The target is an AB hydrolase-1 domain-containing protein from Candidatus Lokiarchaeota archaeon (the stretch used here may be only one domain of it), and the binder is a 65-residue minibinder.

Target sequence: MAEAKERPSIFANIDSELPEEQLSKLFLEAIMEWIEDIEERYIETNGITLHTVIIGEGEPLVLLHGFPDFWYGWKNLVPLIKDKFQLIIPDMRGYNLSDKPEGVENYRIELLIEDIIGLVKELNLKSIFLTGHDWGGVLSWFIAEKYPDKIRKLGIIKI

Starting binder: MTKAELEFEVALAALEYLRLAARDPEKGREFFDSEVRPLLARMSPERAERVEGILERRVEEARRQ

Structure prediction before any mutation:
């Protein structure tokens, strides 16, 4: 089986998808601060590939960003808990460095649920802590409802 | 509540505190006293102090912008 083509790295193409210059500057500062702690992976799940940032060690905690954010939206949480949790922070489908299938039909909530469940499976995790903000919060609630035995605790950050 | 679950709840409350304090310091303080402080009281004194220190630094950084 042939391997997929080479995927970009957050260290090589930092500015390619950032919407604001201020966000780009803060993004670069965070990258430099965390460079020794960041693991970057491209994970195939549910028929797509998700760019995923992994920071820290401990119990697995998946963080789901909202619209129009990406993994960096969690920057304020990272220093609080990266030494207590393994933070697993995907770019959702359609965002940043993850696959962006065309057509609104490819962004149904059911597909997003299975993206995350497949991600958890590919990381060999039986259960997780789960937190979501904004749209990620809605998704997190649906994930916990459909797959309650995979969720140890659910946290929702309001808009 | 396990130790990991307490850390999780503290982190969520702390994040909401930071969001509120950025908009309205008085609402942030009220939320801290009602939602964050009780959780911190269940941690070791050393851990609670570290969390408070991180929160103080984040609030101060936000004010300097």
């Amino acid at each position: 089986m042939a391997e997929a083509k080479e995927r970009p790295s957050i260290f090589a193409n930092i500015d390619s998808e950032l919407p604001e210059e201020q966000l780009s500057k803060l993004f670069l500062e965070a990258i430099m601060e965390w460079i020794e702690d960041i693991e970057e992976r491209y994970i195939e799940t549910n028929g797509i590939t998700l760019h995923t940032v992994i920071i820290g060690e401990g119990e697995p905690l998946v963080l789901l960003h909202g619209f129009p954010d990406f993994w960096y939206g969690w920057k304020n949480l990272v220093p609080l808990i990266k030494d207590k949790f393994q933070l697993i922070i995907p770019d959702m489908r359609g965002y940043n460095l993850s696959d962006k299938p065309e057509g609104v039909e490819n962004y149904r909530i059911e597909l997003l649920i299975e993206d995350i469940i497949g991600l958890v499976k590919e990381l060999n995790l039986k259960s997780i802590f789960l937190t979501g903000h904004d749209w990620g919060g809605v998704l997190s609630w649906f994930i916990a409802e459909k797959y309650p035995d995979k969720i140890r605790k659910l946290g929702i950050i309001k808009i | 509540m396990t130790k990991a679950e307490l850390e999780f709840e503290v982190a969520l409350a702390a994040l909401e505190y930071l969001r509120l304090a950025a908009r309205d310091p008085e609402k942030g303080r009220e939320f801290f006293d009602s939602e964050v402080r009780p959780l911190l009281a269940r941690m070791s004194p050393e851990r609670a102090e570290r969390v408070e220190g991180i929160l103080e630094r984040r609030v101060e950084e936000a004010r300097r912008q």

Everything below, structures and outcomes alike, was computed from a structural model rather than measured, so read the effects as likely but unverified.

The first mutant was E9K, made directly on the starting design, which was the incumbent (the best design so far) until something was predicted to beat it. Binder Glu9 sits in helix 1, where it formed a salt bridge with target Lys153. Once E9K was made, the interaction with the target was predicted to be undermined, and the starting design stayed the incumbent. The new Lys9 had no steady contact with the target. The likely reason is charge: a lysine facing a lysine repels it, where the glutamate had attracted it.

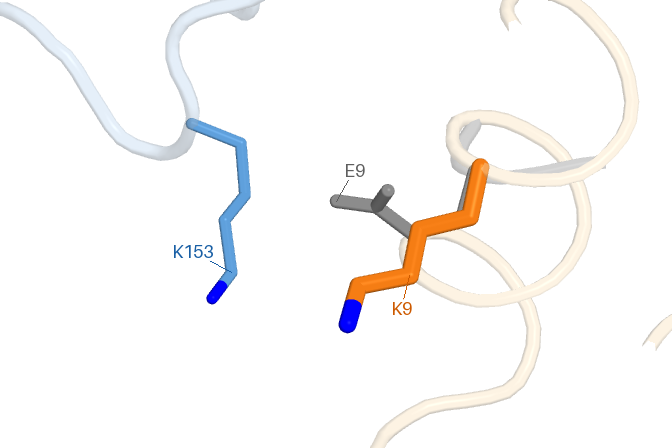
Close-up of E9K, with the old side chain in gray, the new one in orange and target Lys153 in blue. Throughout, dashed lines are the polar contacts of just the one model drawn; a bond that most other predictions lack is treated as absent in the text.

The next mutant kept the acid but shortened it: E9D, at the same helix 1 position and against the same salt bridge to target Lys153. The annotation for E9D in the binder: predicted to leave binding to the target about as it was, so the incumbent did not change. Asp9 still paired with Lys153, and binder Leu15 picked up a contact with target Leu77. It seems the negative charge matters more here than the length of the side chain carrying it.

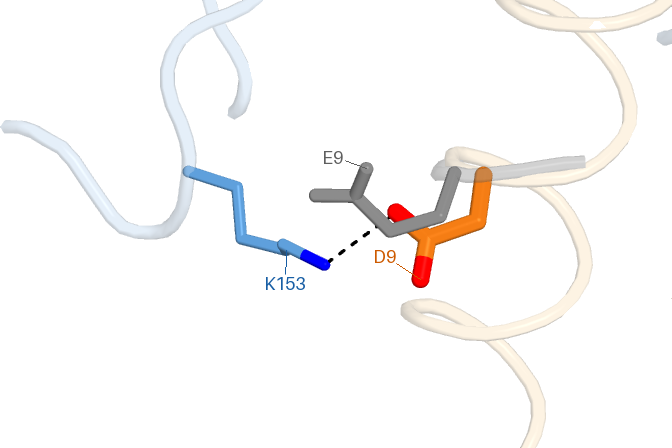
Close-up of E9D, with target Lys153 drawn.

L55I moved to helix 3. Binder Leu55 rested against target Leu80, a hydrophobic contact at the edge of the interface. Per the run, L55I appeared to boost predicted binding, and it was carried forward into a new incumbent. Oddly, Ile55 itself touched Leu80 only lightly. The gains were elsewhere: binder Phe8 now reached target Thr131, and binder Arg47 formed a salt bridge with target Asp83. The benefit may therefore be indirect, though the contacts don't prove it.

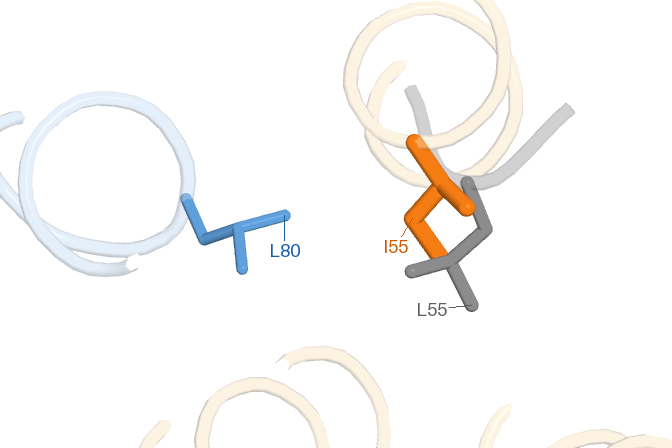
Close-up of L55I, with target Leu80 drawn.

R47K was tried on that incumbent. Binder Arg47, in helix 3, had a salt bridge with target Asp83 and also lay along target Lys84, despite the two like charges being close. The entry for R47K, relative to the incumbent: predicted binding deteriorated by a large margin, and the substitution was dropped. Lys47 kept the salt bridge with Asp83 but lost the contact with Lys84, and binder Ala4 came away from target Phe129. A positive charge alone was evidently not enough; arginine's larger, flatter end group may be what lets it serve both neighbors.

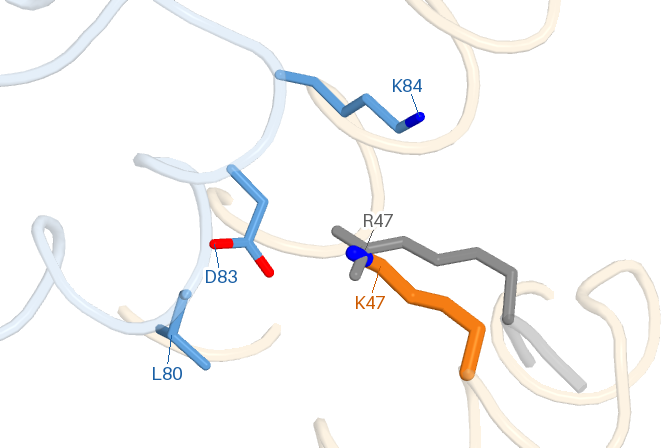
Close-up of R47K, with target Leu80, Asp83 and Lys84 drawn.

L15V trimmed a leucine in helix 1. Binder Leu15 sat among target Trp74, Asn76, Leu77 and Ile157, a mostly hydrophobic patch. In the presence of L15V, predicted binding to the target appeared essentially unaffected, so the incumbent stayed. Val15 still touched Asn76 and Leu77 but no longer reached Trp74 or Ile157. The lost contacts would suggest some cost, yet none showed up; perhaps a medium-sized hydrophobic side chain covers enough of the patch.

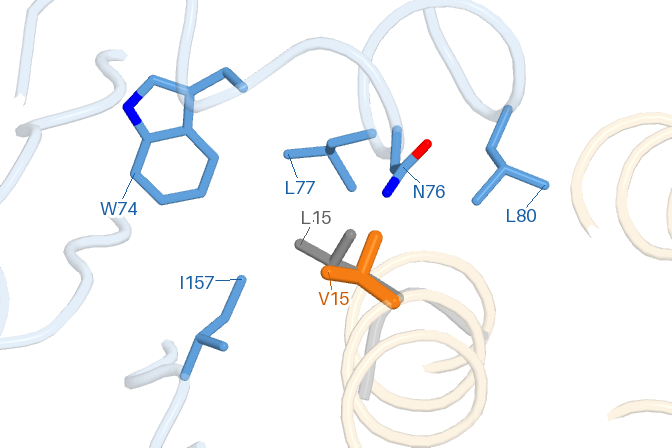
Close-up of L15V, with target Trp74, Asn76, Leu77, Leu80 and Ile157 drawn.

R47E went back to binder position 47 and reversed its charge. As before, the arginine being replaced paired with target Asp83 and lay against target Lys84. Once R47E was made, the interaction with the target was predicted to be weakened, and the incumbent held. Glu47 did form a new salt bridge, with Lys84, but the one to Asp83 was gone. Swapping one ion pair for the other probably didn't pay because the glutamate now put a negative charge near Asp83.

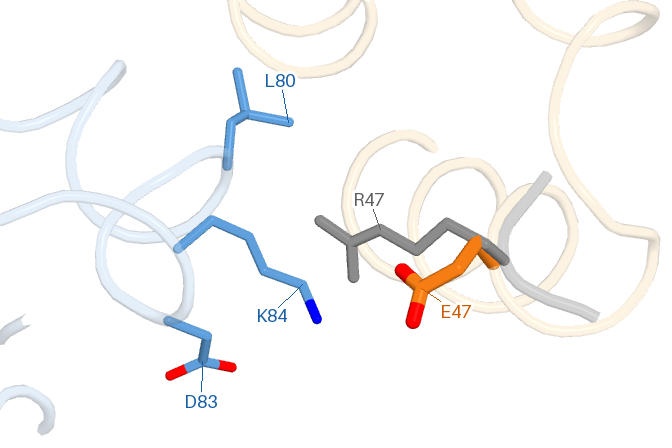
Close-up of R47E, with target Leu80, Asp83 and Lys84 drawn.

L15A cut binder position 15 down further, again starting from the leucine that met target Trp74, Asn76, Leu77 and Ile157. The annotation for L15A in the binder: predicted to weaken binding to the target, so it was not kept. Ala15 only grazed Leu77. Next to the valine result, this reads as a size limit: valine was tolerated, but a single methyl group is probably too small to cover this patch.

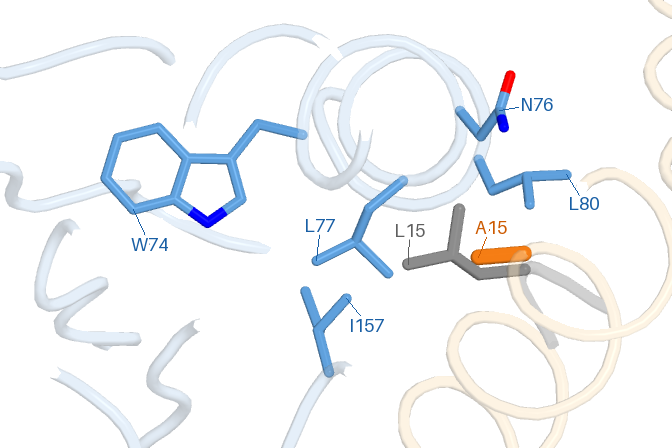
Close-up of L15A, with target Trp74, Asn76, Leu77, Leu80 and Ile157 drawn.

L12E put a charge into the middle of helix 1's contact face. Binder Leu12 was in contact with target Leu77, Thr131, Gly155 and Ile157. Per the run, L12E appeared to compromise predicted binding badly, and the incumbent stayed. Glu12 made a hydrogen bond to Thr131 and still touched Gly155, but the contacts with Leu77 and Ile157 disappeared, as did the salt bridge between binder Arg47 and target Asp83. One hydrogen bond probably can't repay the cost of burying a charge among hydrophobic neighbors.

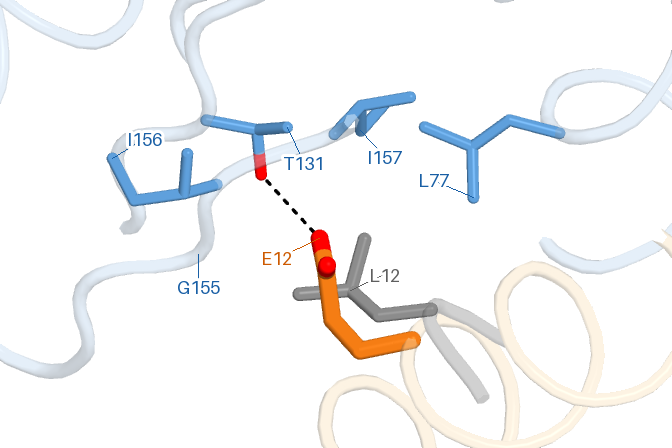
Close-up of L12E, with target Leu77, Thr131, Gly155, Ile156 and Ile157 drawn.

E9F tested whether binder position 9 would accept an aromatic ring. In the incumbent, Glu9 both lay against target Lys153 and formed a salt bridge with it. The entry for E9F, relative to the incumbent: predicted binding deteriorated, and the substitution was discarded. Phe9 still touched Lys153, but without an ion pair. Nearby, binder Phe8 lost target Thr131, and binder Leu12 lost Gly155 and Ile157. The missing negative charge is the simplest explanation, and it also fits what lysine and aspartate did here.

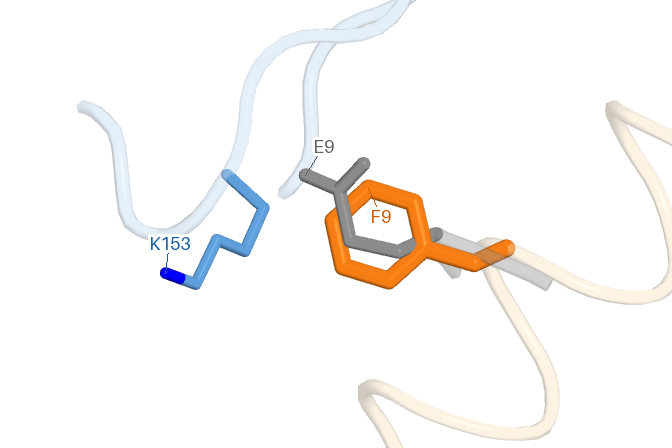
Close-up of E9F, with target Lys153 drawn.

L12V was a much gentler change than the glutamate tried at binder position 12. The leucine it replaced touched target Leu77, Thr131, Gly155 and Ile157. In the presence of L12V, predicted binding to the target appeared diminished, and the incumbent remained. Val12 kept only Gly155, and binder Phe8 lost its contact with Thr131. Valine is just as hydrophobic in character but smaller, so the likely problem is reach: this spot seems to need the full size of leucine.

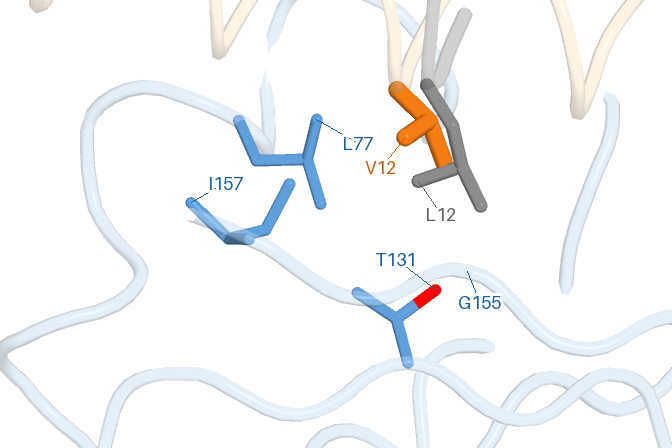
Close-up of L12V, with target Leu77, Thr131, Gly155 and Ile157 drawn.

R58N was made further along helix 3, where binder Arg58 lay against target Pro79. Once R58N was made, the interaction with the target was predicted to be undermined, so the arginine was retained. Asn58 made only faint contact with Asn76 and Pro79. Asparagine is much shorter than arginine and carries no charge; since the visible loss was one of contact, length is the more likely reason.

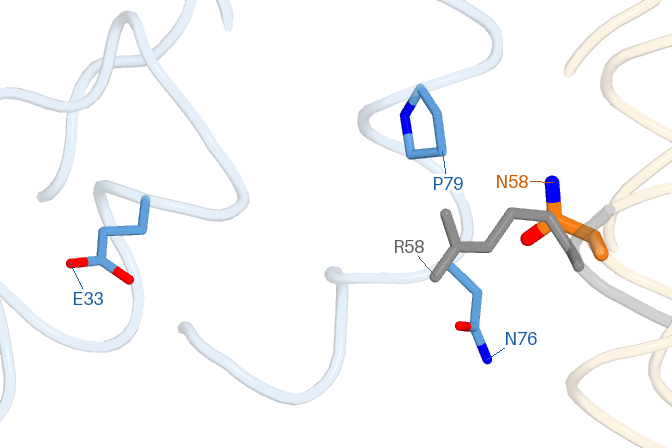
Close-up of R58N, with target Glu33, Asn76 and Pro79 drawn.

R47Y offered binder position 47 a large, flat, uncharged side chain in place of the arginine that bridged to target Asp83 and lay on target Lys84. The annotation for R47Y in the binder: predicted to weaken binding to the target severely, and the incumbent was unchanged. Tyr47 did hold on to Lys84, but it had no salt bridge with Asp83, and binder Ala4 lost target Phe129. Bulk against Lys84 apparently doesn't make up for losing the positive charge.

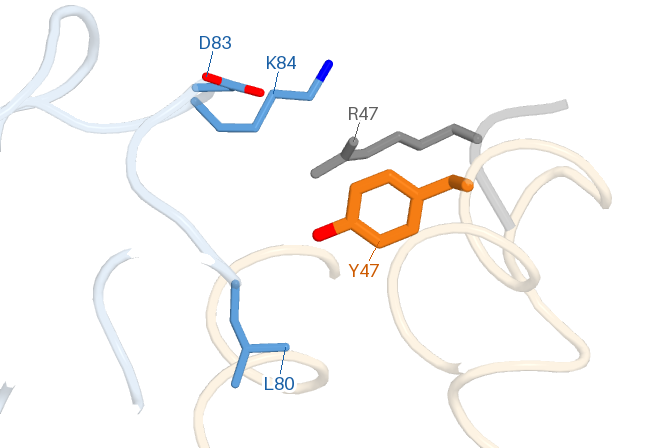
Close-up of R47Y, with target Leu80, Asp83 and Lys84 drawn.

L15F returned to binder position 15 and went up in size. The leucine there touched target Trp74, Asn76, Leu77 and Ile157. Per the run, L15F appeared to boost predicted binding, and it was carried forward alongside L55I. Phe15 met the same four residues. Binder Glu16 gained a hydrogen bond to the backbone of target Ile159, while binder Ala4 lost Phe129. A plausible reason is that the larger aromatic ring covers more of this patch, which includes a tryptophan.

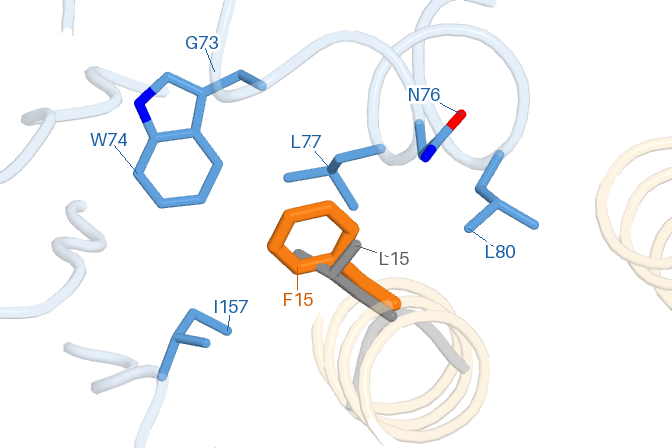
Close-up of L15F, with target Gly73, Trp74, Asn76, Leu77, Leu80 and Ile157 drawn.

E7D shortened an acid in helix 1. In the new incumbent, binder Glu7 lay against target Lys84. The entry for E7D, relative to the incumbent: predicted binding improved, and the substitution was kept, joining L55I and L15F. The contacts don't explain this. Asp7 only brushed Ile81, Lys84 and Phe85, and binder Phe8 lost Thr131. All one can say is that the negative charge near Lys84 was retained on a shorter side chain.

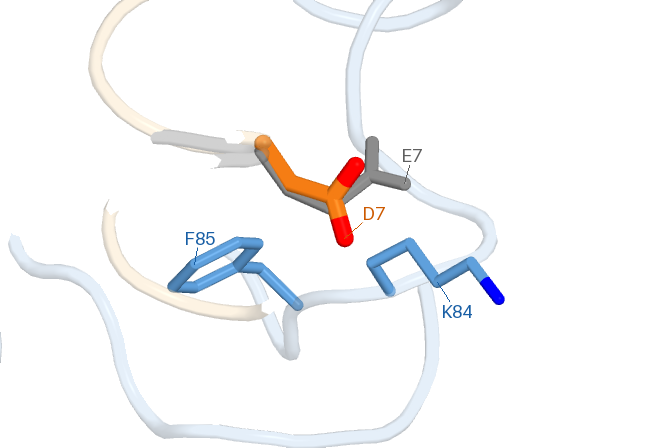
Close-up of E7D, with target Lys84 and Phe85 drawn.

E5I replaced an acid near the start of helix 1. Binder Glu5 touched target Phe129 and Lys153. In the presence of E5I, predicted binding to the target appeared greatly diminished, so the incumbent stayed. Ile5 kept Phe129 but not Lys153, and binder Glu9 no longer lay against Lys153 either. Isoleucine suits a phenylalanine well enough, so the likelier cost is the loss of a negative charge beside the lysine.

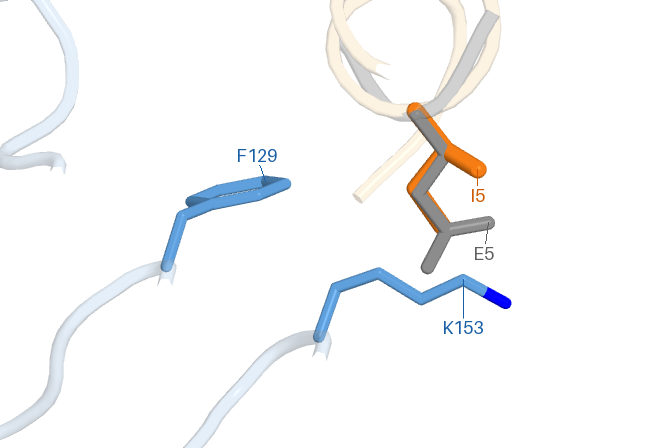
Close-up of E5I, with target Phe129 and Lys153 drawn.

I55R revisited helix 3, putting a long, charged side chain where binder Ile55 lightly touched target Leu80. Once I55R was made, the interaction with the target was predicted to be heavily undermined, and Ile55 stayed. The model could no longer place the binder with any confidence, so there are no new contacts worth reading. A charge next to a leucine is a poor match, which may be part of the reason.

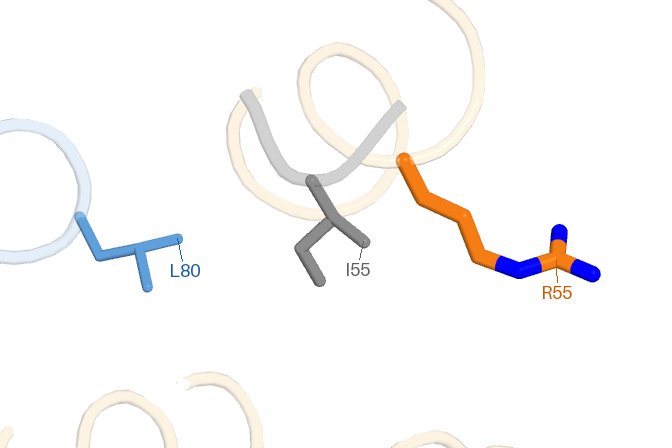
Close-up of I55R, with the mutant laid onto the earlier design's pose and target Leu80 drawn.

A14L enlarged a small residue in helix 1. Binder Ala14 sat against that same target residue, Leu80. The annotation for A14L in the binder: predicted to weaken binding to the target by a wide margin, leaving the incumbent in place. Here too the model gave no reliable placement for the complex. Leucine is hydrophobic, so polarity can't be the objection; more likely there is no room for the extra bulk.

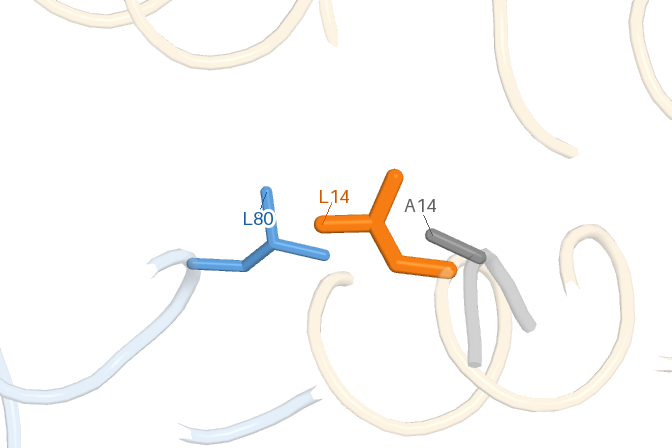
Close-up of A14L, with target Leu80 drawn.

I55K was the other basic option at binder position 55, again replacing an isoleucine that only skimmed target Leu80. Per the run, I55K appeared to compromise predicted binding severely, and it was rejected. The binder shifted to a different pose in which Lys55 had no steady contact. Binder Val10 and Ala14 now met target Phe11, and binder Asp7 lay on Lys84, but Ala14 lost Leu80, Phe31 lost Ile159 and Arg47 lost its salt bridge with Asp83. As with arginine, a charge seems unwelcome beside Leu80.

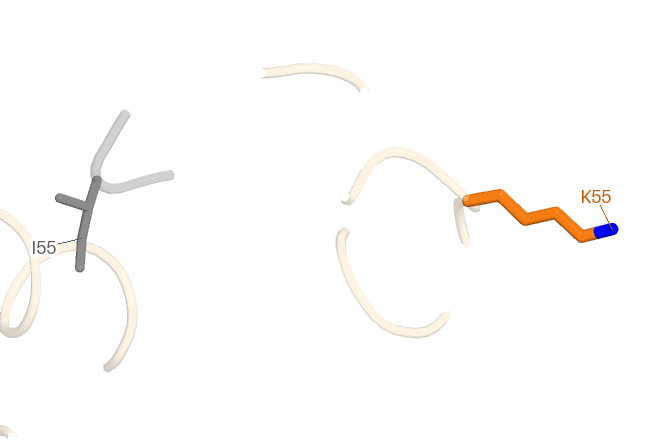
Close-up of I55K, with the old binder laid onto the new pose and no target residue close enough to be drawn.

R47M gave binder position 47 a long but uncharged side chain, replacing the arginine that paired with target Asp83 and lay on target Lys84. The entry for R47M, relative to the incumbent: predicted binding deteriorated sharply, and the arginine stayed. Met47 made only slight contact with Lys84. Binder Lys3 ended up near Lys84, like charge to like, while Phe31 lost Ile159 and Arg58 lost Trp34. Methionine can't form a salt bridge with Asp83, which is probably the main cost.

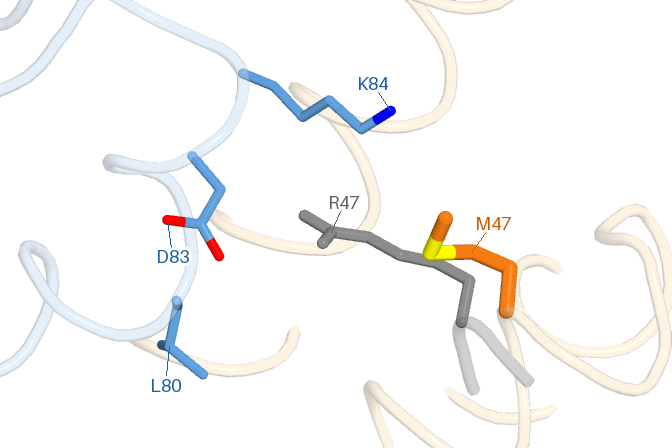
Close-up of R47M, with target Leu80, Asp83 and Lys84 drawn.

That left the design carrying L55I, L15F and E7D as the overall best, predicted to bind far better than the starting design.

Final binder: MTKAELDFEVALAAFEYLRLAARDPEKGREFFDSEVRPLLARMSPERAERVEGIIERRVEEARRQ

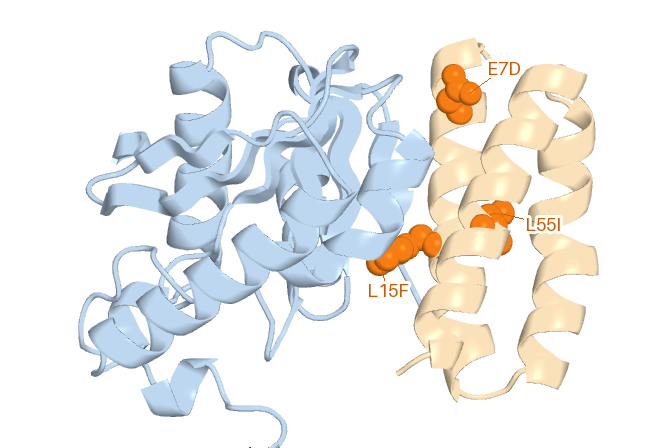
The whole final complex, with the target in pale blue, the binder in pale orange and the side chains that differ from the start shown as orange spheres.

So what does this target want from a binder? The predictions favor a helix 1 with a hydrophobic face and acids beside it. Position 12 should stay leucine, since both the smaller valine and the charged glutamate were predicted to be worse. Position 15 wants hydrophobic bulk against Trp74, Asn76, Leu77 and Ile157: phenylalanine looked best, leucine and valine about equal, alanine too small. Position 14 should stay small, as leucine there was predicted to be very costly.

Near target Lys153, keep the negative charge. Glutamate and aspartate did equally well at position 9, where lysine and phenylalanine did not, and position 5 favored glutamate over isoleucine. Near Lys84, aspartate was preferred to glutamate at position 7, for reasons the contacts leave open.

On helix 3, position 47 favors arginine, specifically. Lysine, glutamate, tyrosine and methionine were all predicted to be worse, so neither the salt bridge with Asp83 nor contact with Lys84 seems sufficient by itself. Position 55 favors isoleucine over leucine and should not be given a basic residue. Position 58 favors arginine over asparagine.

Other binder residues look important in the final model but were never substituted, so treat them as hypotheses: Phe8, buried among Leu61, Phe85, Phe129, Lys153, Leu154 and Gly155; Arg50, paired with Asp83; and Glu16 and Arg19, which hydrogen-bond to the target's backbone around Ile159.